The target is protein-L-isoaspartate carboxylmethyltransferase from Microbacterium.

Target sequence: MPMPYRSSALLEAWLAEFTTDHALGGLVRVIPQDGTLGEDTGLIVFPLGGGTTSVYIEPVAVGDFRWRIHFEPREQEAVMSSAQVHAMAAELEMSAALCDFIEAKSAEHIAATKTA

Starting nanobody, numbered sequentially along the chain: QVQLQESGGGLVQAGGSLRLSCAASERNPSIKAMGWFRQGPGKEREFAAAIRLSNGNTYYADSVKGRFTISRDNDKNTVYLQMNSLKPDDTAVYYCAADSSVLRLALGTDEGIAYWGQGTQVTVSS

A model of the two together, with the target as the first chain:
Amino acid sequence: MPMPYRSSALLEAWLAEFTTDHALGGLVRVIPQDGTLGEDTGLIVFPLGGGTTSVYIEPVAVGDFRWRIHFEPREQEAVMSSAQVHAMAAELEMSAALCDFIEAKSAEHIAATKTA
Amino acid sequence: QVQLQESGGGLVQAGGSLRLSCAASERNPSIKAMGWFRQGPGKEREFAAAIRLSNGNTYYADSVKGRFTISRDNDKNTVYLQMNSLKPDDTAVYYCAADSSVLRLALGTDEGIAYWGQGTQVTVSS
């Protein structure tokens, strides 16, 4: 009984809802994956700095409505102008806002599942 | 450096099964994901499957989902690809890949992958 379980399709629907109010680049997307029990699920990919920093967002644990943002290690030094860093700061704020939104949707989904 | 050795390829009848193995020569904590790419005759190399070593979560190309199962044995530094319901279109050289980026493998891009095996031939006869 892995929770919060929501299909990758549901996660895509939540992402689409978020983008009605926020401009996200075409690089933000859901990657389908199978969980440990083979159930359909997904990651949210949110590349930073034009893709120089690989970032994904996933739940803390099975059955947890909380989500965490994972920053993968860089293989090479990133060298950026101040303008690029300002743009990345805006991307960071957006990733936090998306994570907050997905946490709220996850909490609602879990509550709806429990009352059924 | 880490070397990847594939085994288990061969000739199989359509509808049959094969199990590929990929053993890493040593444990490398920087490797976070392992997976399989394949290159069919006259085709570009394409992603087939990957597994995150820390938690066992898996990623599949649509063309193999439901038929292939990737699994791991972290104690043996080995991943496996169980291929069921094989079709002639699955004929390809299958390459093991390993990388420090979960996303590079999960996105199915072969650019920047740190370690590749030599490949093993799988041929599915009709």
């Amino acid at each position: 009984m892995p929770m919060p379980y929501r299909s990758s399709a549901l996660l895509e629907a939540w992402l689409a809802e978020f983008t009605t109010d926020h401009a996200l680049g075409g690089l933000v997307r859901v990657i389908p994956q199978d969980g440990t029990l083979g159930e359909d699920t997904g990651l949210i990919v949110f590349p930073l700095g034009g893709g120089t920093t690989s970032v994904y967002i996933e739940p803390v644990a099975v059955g947890d409505f909380r989500w965490r943002i994972h920053f993968e290690p860089r293989e090479q030094e990133a060298v950026m102008s101040s303008a690029q860093v300002h743009a990345m700061a805006a991307e960071l704020e957006m990733s936090a806002a998306l994570c907050d939104f997905i946490e709220a949707k996850s909490a609602e989904h879990i509550a709806a599942t429990k009352t059924a | 450096q880490v070397q990847l050795q594939e085994s288990g390829g061969g000739l199989v009848q359509a509808g049959g099964s094969l199990r590929l193995s990929c053993a890493a020569s040593e444990r490398n904590p920087s490797i976070k994901a392992m997976g399989w790419f394949r290159q069919g005759p006259g085709k570009e190399r394409e992603f087939a499957a990957a597994i995150r070593l820390s938690n066992g979560n898996t990623y599949y190309a649509d063309s193999v989902k439901g038929r292939f199962t990737i699994s791991r044995d972290n104690d043996k530094n080995t991943v496996y690809l169980q291929m069921n319901s094989l079709k002639p279109d699955d004929t390809a050289v299958y390459y093991c890949a390993a990388d420090s980026s979960v996303l590079r493998l999960a996105l199915g891009t072969d650019e920047g992958i740190a370690y590749w095996g030599q490949g093993t031939q799988v041929t599915v006869s009709s």

All structures and outcomes here are computed predictions, and real binding may differ.

Problem: The starting nanobody, the first baseline, has no reliably modelled position on the target. What do Y59F in CDR2 and L103E in CDR3 do?

Solution: Predicted binding is weaker, and both are dropped. The pose stays uncertain, so contacts cannot explain why.

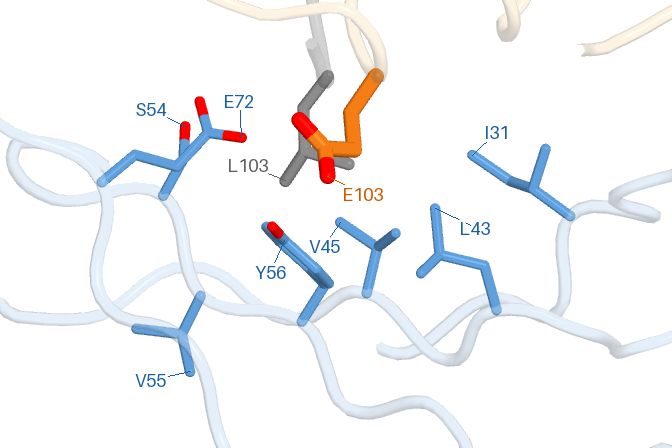
L103E is shown near target Val45, Tyr56 and Glu72, with the old side chain gray, the new one orange and target residues blue. In every panel, a dashed line is a polar contact in that particular model; the text goes by what most predictions agree on, which may be fewer bonds.

Problem: What if the starting CDR3 takes V102F, R104S and L107R?

Solution: This variant is predicted to bind more weakly and is set aside. It has no dependable pose to interpret.

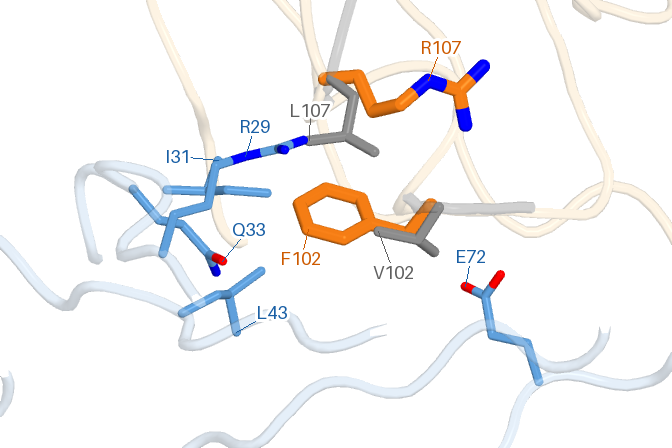
L107R and V102F appear with target Arg29, Ile31 and Glu72.

Problem: How do N28D in CDR1 and S100Y and G112N in CDR3 fare against the same baseline?

Solution: They weaken predicted binding and are discarded. The nanobody's placement remains unresolved.

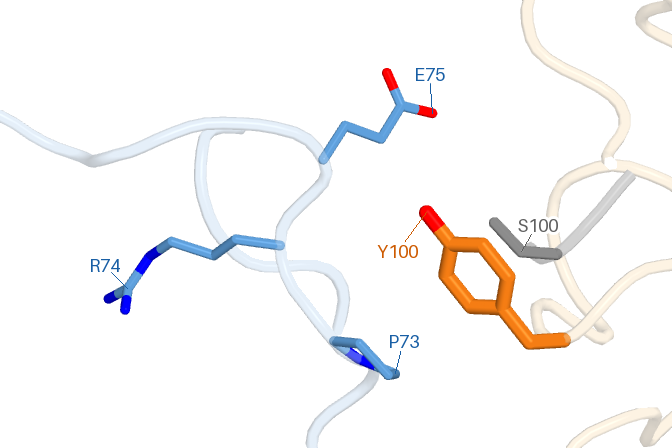
S100Y is shown beside target Pro73, Arg74 and Glu75.

Problem: What follows from changing the starting CDR2's charges with R52D and N57K?

Solution: Predicted binding is weaker, again without trustworthy contacts. The baseline stands.

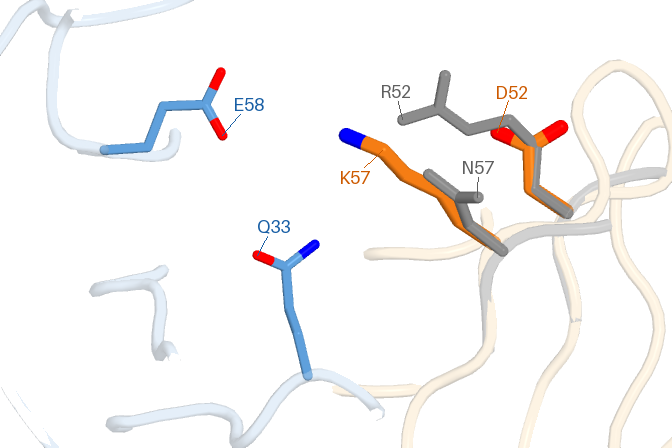
R52D and N57K appear near target Gln33 and Glu58, with the old binder laid onto the new pose.

Problem: What does S100K alone do in the starting CDR3?

Solution: Predicted binding is stronger, making this the baseline. A pose emerges in which Lys100 rests against target Pro73 and forms a salt bridge with target Glu75. Reaching this loop may help settle the pose, although those contacts need not be essential.

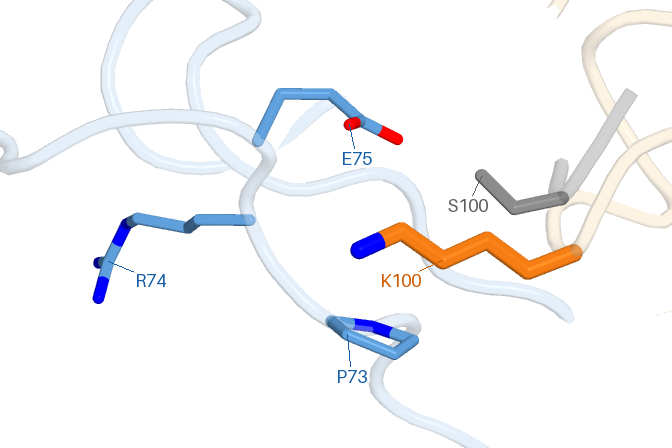
S100K is shown with target Pro73, Arg74 and Glu75.

Problem: Binder Arg104 in CDR3 forms a salt bridge with target Glu75. How does R104K compare?

Solution: It is predicted to stabilize the complex and is kept. Lysine preserves the positive charge and the same bridge, so the contacts do not explain the gain.

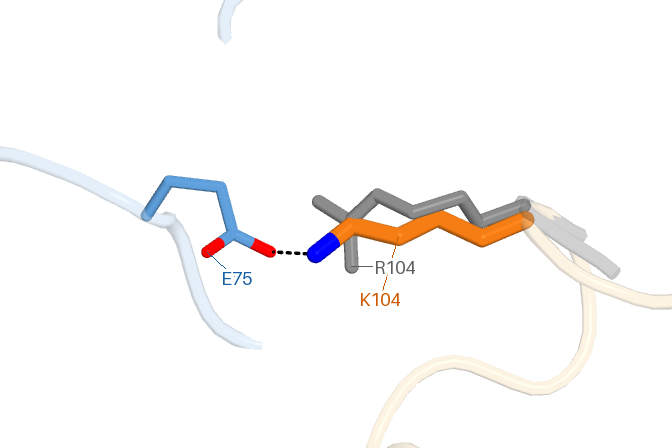
R104K appears beside target Glu75.

Problem: In CDR3, Lys100 touches target Pro73, Leu107 touches target Ile31, and Ile113 has no lasting partner. What do K100T, L107M and I113L do?

Solution: They are predicted to destabilize the complex and are dropped. Met107 still meets target Ile31, but Thr100 and Leu113 make no persistent contact. Binder Asn57 loses its hydrogen bond to target Gln33, while framework Lys65 gains a salt bridge with target Asp40. No single substitution can be blamed.

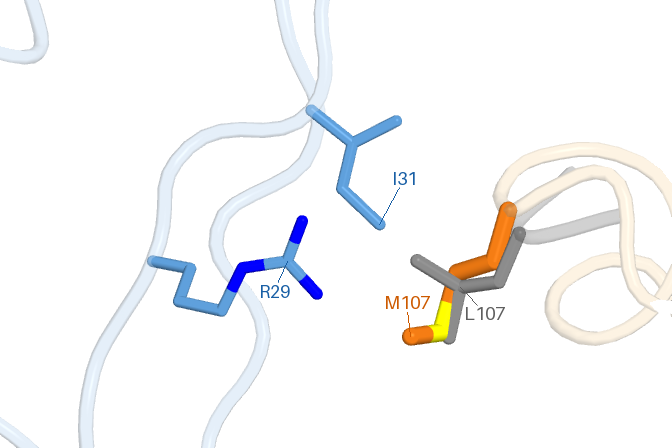
L107M is shown with target Arg29 and Ile31.

Problem: Binder Ser101 in CDR3 hydrogen-bonds to target Glu72. What happens with S101F?

Solution: Predicted binding is about the same, so serine stays. The ring lies against target Glu72, Pro73 and Glu75, and binder Asp99 no longer sits near the like-charged Glu75. These changes may offset the lost hydrogen bond.

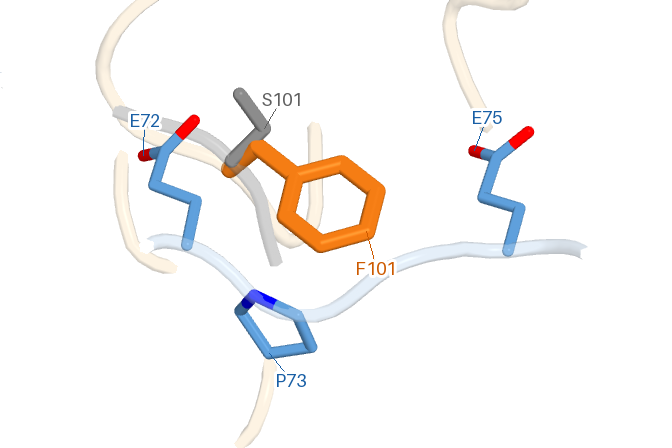
S101F appears with target Glu72, Pro73 and Glu75.

Problem: Binder Arg52 in CDR2 contacts and hydrogen-bonds to target Tyr56 and pairs with target Glu58, while Leu107 meets target Ile31. What about R52I with L107Y?

Solution: The variant is predicted to bind more weakly and is not kept. Ile52 only grazes target Glu58. Tyr107 contacts target Arg29, Ile31 and Val45, hydrogen-bonding to the arginine. Binder Asn55 and Thr58 gain hydrogen bonds to target Glu58 and the Asp34 backbone, respectively. Losing the salt bridge may outweigh all this, though the round does not isolate it.

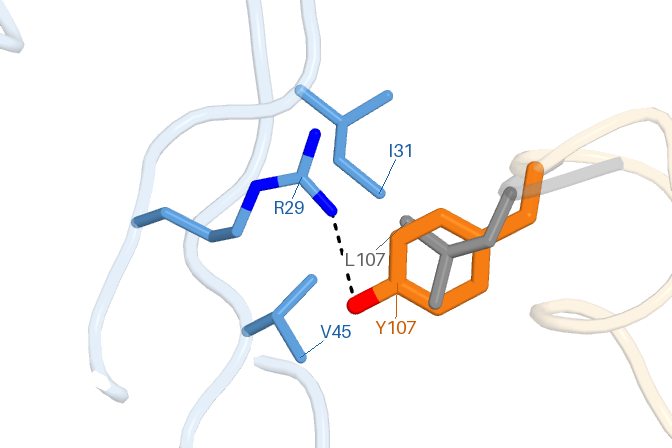
L107Y is shown with target Arg29, Ile31 and Val45.

Problem: Binder Asn57 in CDR2 touches and hydrogen-bonds to target Gln33. What does N57Y change?

Solution: The nanobody is predicted to bind more tightly, and Tyr57 joins the baseline. It spreads across target Gln33, Gly35 and Thr36. Covering this loop with a broad ring probably compensates for the lost hydrogen bond and for binder Arg52 leaving target Tyr56.

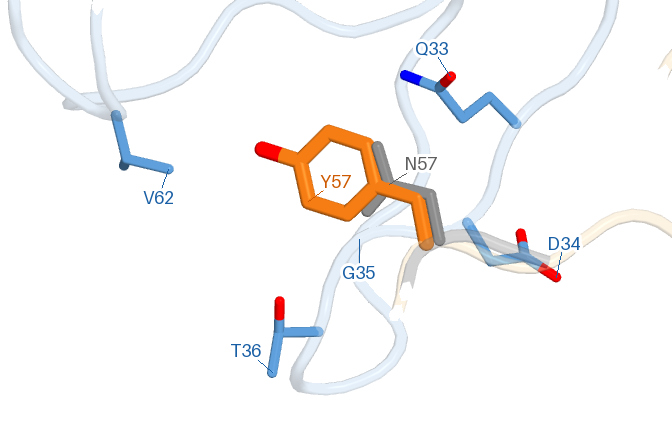
N57Y appears beside target Gln33, Asp34, Gly35 and Thr36.

Problem: With Tyr57 lying across that target loop, what does Y57T do?

Solution: Predicted binding is much weaker, so tyrosine stays. Thr57 reaches only target Gln33, although binder Thr58 and Tyr60 gain contacts with target Asp34. The small side chain apparently cannot replace the ring's coverage.

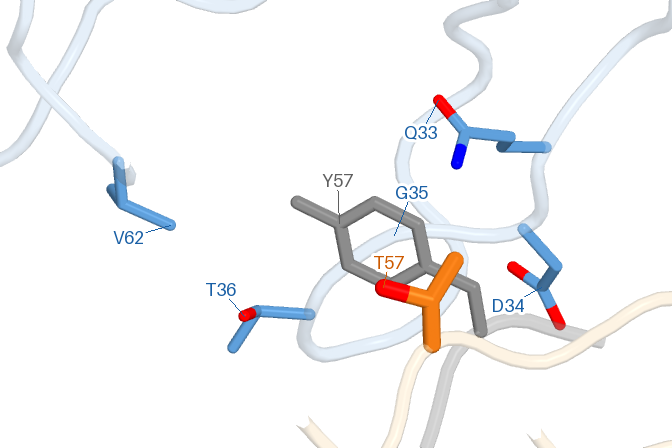
Y57T is shown with target Gln33, Asp34, Gly35 and Thr36.

Problem: Binder Lys100 now only brushes target Pro73, Arg74 and Glu75. How does K100L fare?

Solution: Predicted binding is essentially unchanged, and lysine remains. Leu100 has no lasting contact, suggesting that the positive charge here contributes little in this baseline.

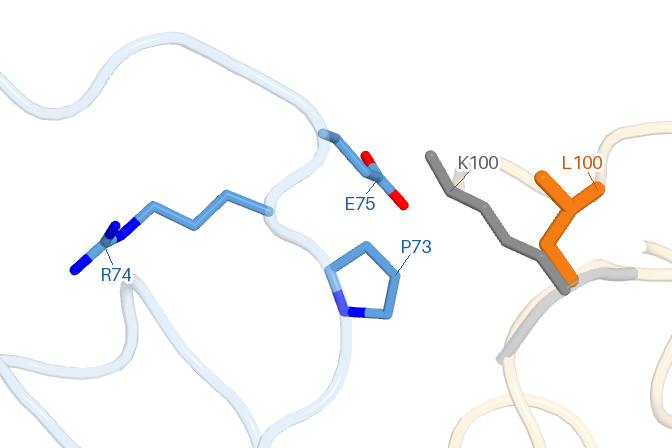
K100L appears with target Pro73, Arg74 and Glu75.

Problem: Binder Thr58 in CDR2 shares a backbone hydrogen bond with target Asp34, and Leu107 touches target Ile31. What do T58I and L107R do?

Solution: They leave predicted binding about level and are not adopted. Both contacts persist, and binder Val102 now meets target Tyr56. The backbone bond plausibly tolerates another branched side chain, while arginine's hydrocarbon stem may stand in for leucine.

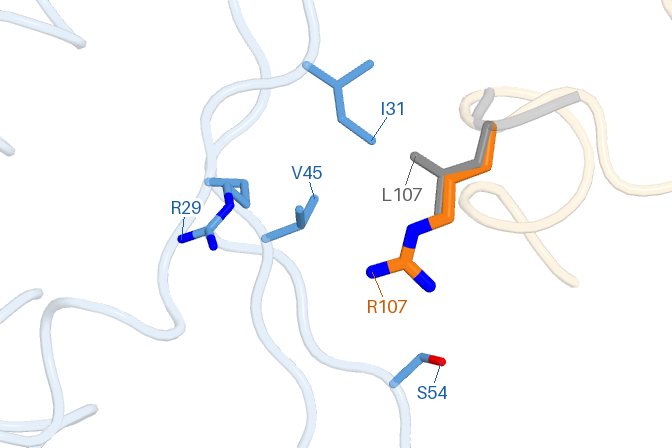
L107R is shown with target Arg29, Ile31, Val45 and Ser54.

Problem: Binder Gly56 in CDR2 lightly touches target Thr36. What is the effect of G56P?

Solution: Predicted binding hardly shifts, so glycine stays. Proline is similarly peripheral, and binder Val102 gains contact with target Tyr56. The loop seems to accept the stiffer residue without benefit.

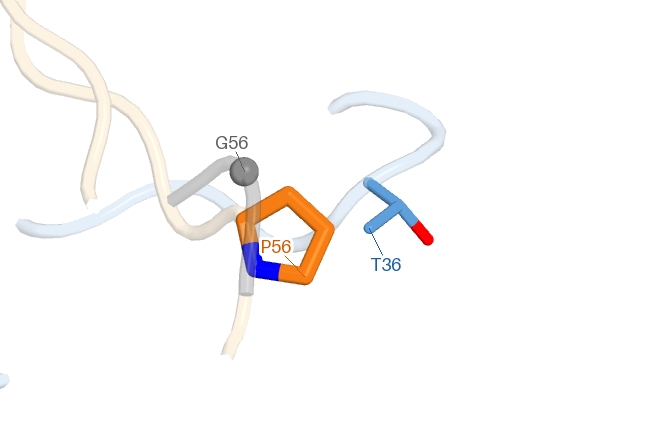
G56P appears beside target Thr36.

Problem: Binder Lys32 in CDR1 has no steady partner, and the Val102 backbone in CDR3 hydrogen-bonds to target Glu72. What comes of K32R with V102I?

Solution: The pair is predicted to stabilize the complex and is carried forward. Arg32 hydrogen-bonds to target Tyr56 and forms a salt bridge with target Glu72, while Ile102 keeps the backbone bond. Arginine's longer reach and broad charged tip may help, but the round cannot separate the substitutions.

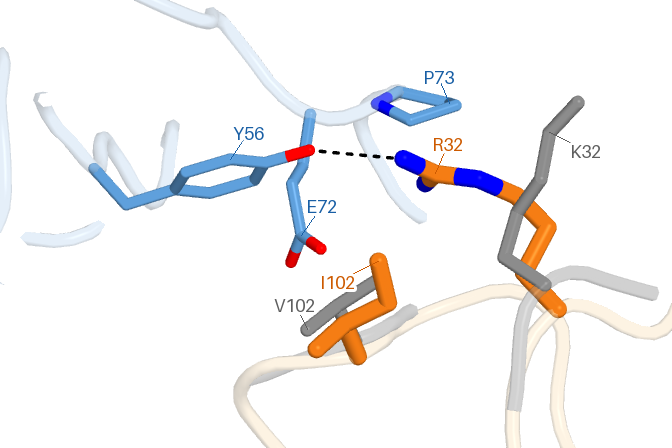
K32R and V102I are shown with target Tyr56, Glu72 and Pro73.

Problem: In CDR2, Thr58 bonds backbone to backbone with target Asp34, and Tyr59 touches and hydrogen-bonds to target Gln33. What about T58S and Y59L?

Solution: They are predicted to destabilize the complex greatly and are discarded. Ser58 retains the backbone bond, and binder Ala106 gains contact with target Ile31. Leu59 still touches target Gln33 but has no hydroxyl to bond with it. That loss is a plausible cause, though serine may contribute.

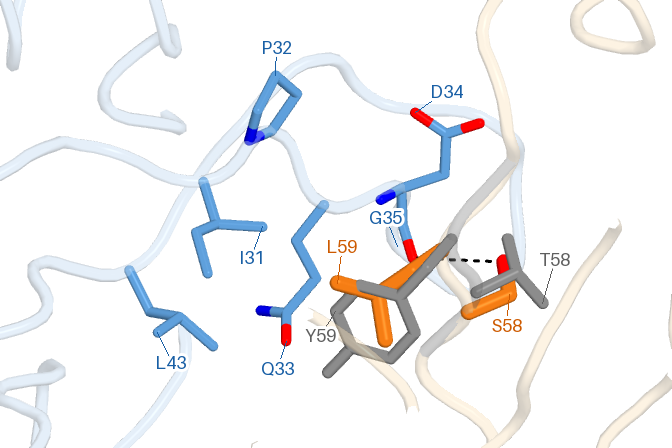
T58S and Y59L appear with target Ile31, Gln33 and Asp34.

Problem: In CDR3, Leu107 touches target Ile31, while Thr109 and Ile113 lack lasting contacts. What do L107M, T109G and I113V do?

Solution: Predicted binding is stronger, and all three enter the baseline. Met107 meets target Ile31, Gly109 and Val113 still lack steady partners, and binder Lys104 loses close packing against target Glu75 while keeping its salt bridge. These contacts leave the improvement unexplained.

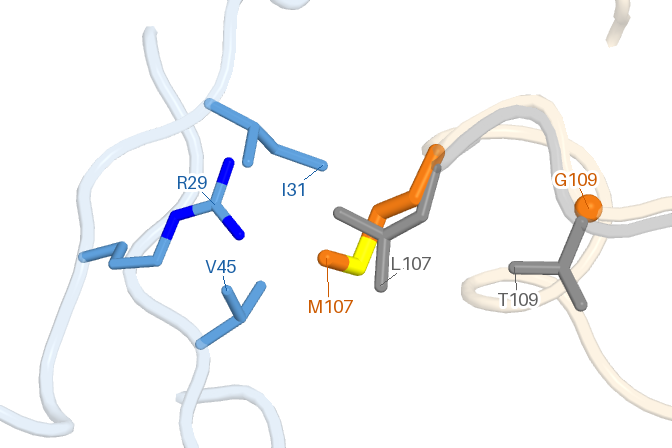
L107M and T109G are shown with target Arg29, Ile31 and Val45.

The best design carries K32R, N57Y, S100K, V102I, R104K, L107M, T109G and I113V. It has a confidently modelled interface and is predicted to bind far more tightly than the start.

Final sequence: QVQLQESGGGLVQAGGSLRLSCAASERNPSIRAMGWFRQGPGKEREFAAAIRLSNGYTYYADSVKGRFTISRDNDKNTVYLQMNSLKPDDTAVYYCAADKSILKLAMGGDEGVAYWGQGTQVTVSS

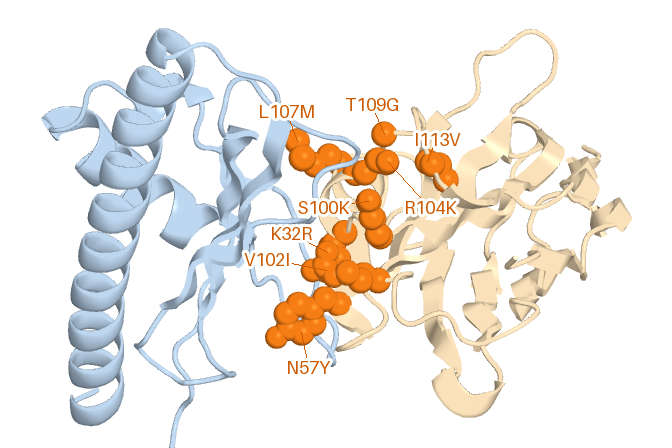
The whole final complex shows the target in pale blue, the binder in pale orange and side chains that differ from the start as orange spheres.

The predictions favor positive side chains facing this target's acidic residues: binder Arg32 at Glu72, Arg52 at Glu58, Lys65 at Asp34, and Lys100 and Lys104 at Glu75, although leucine is tolerated at position 100. Along the target's Gln33 loop, they favor a broad aromatic ring at binder position 57 and probably a hydrogen-bonding tyrosine at 59, beside the backbone bond from 58.

In CDR3, Ser101 and the backbones of Ile102 and Leu103 hydrogen-bond to target Glu72. Hydrophobic Leu103 lies against target Val45 and Tyr56, and Met107 covers target Ile31. The predictions argue most clearly against shrinking binder Tyr57. Less certainly, since these come only in combination, they discourage removing the binder's Arg52 charge or Tyr59 hydroxyl, or putting an acidic residue at position 103.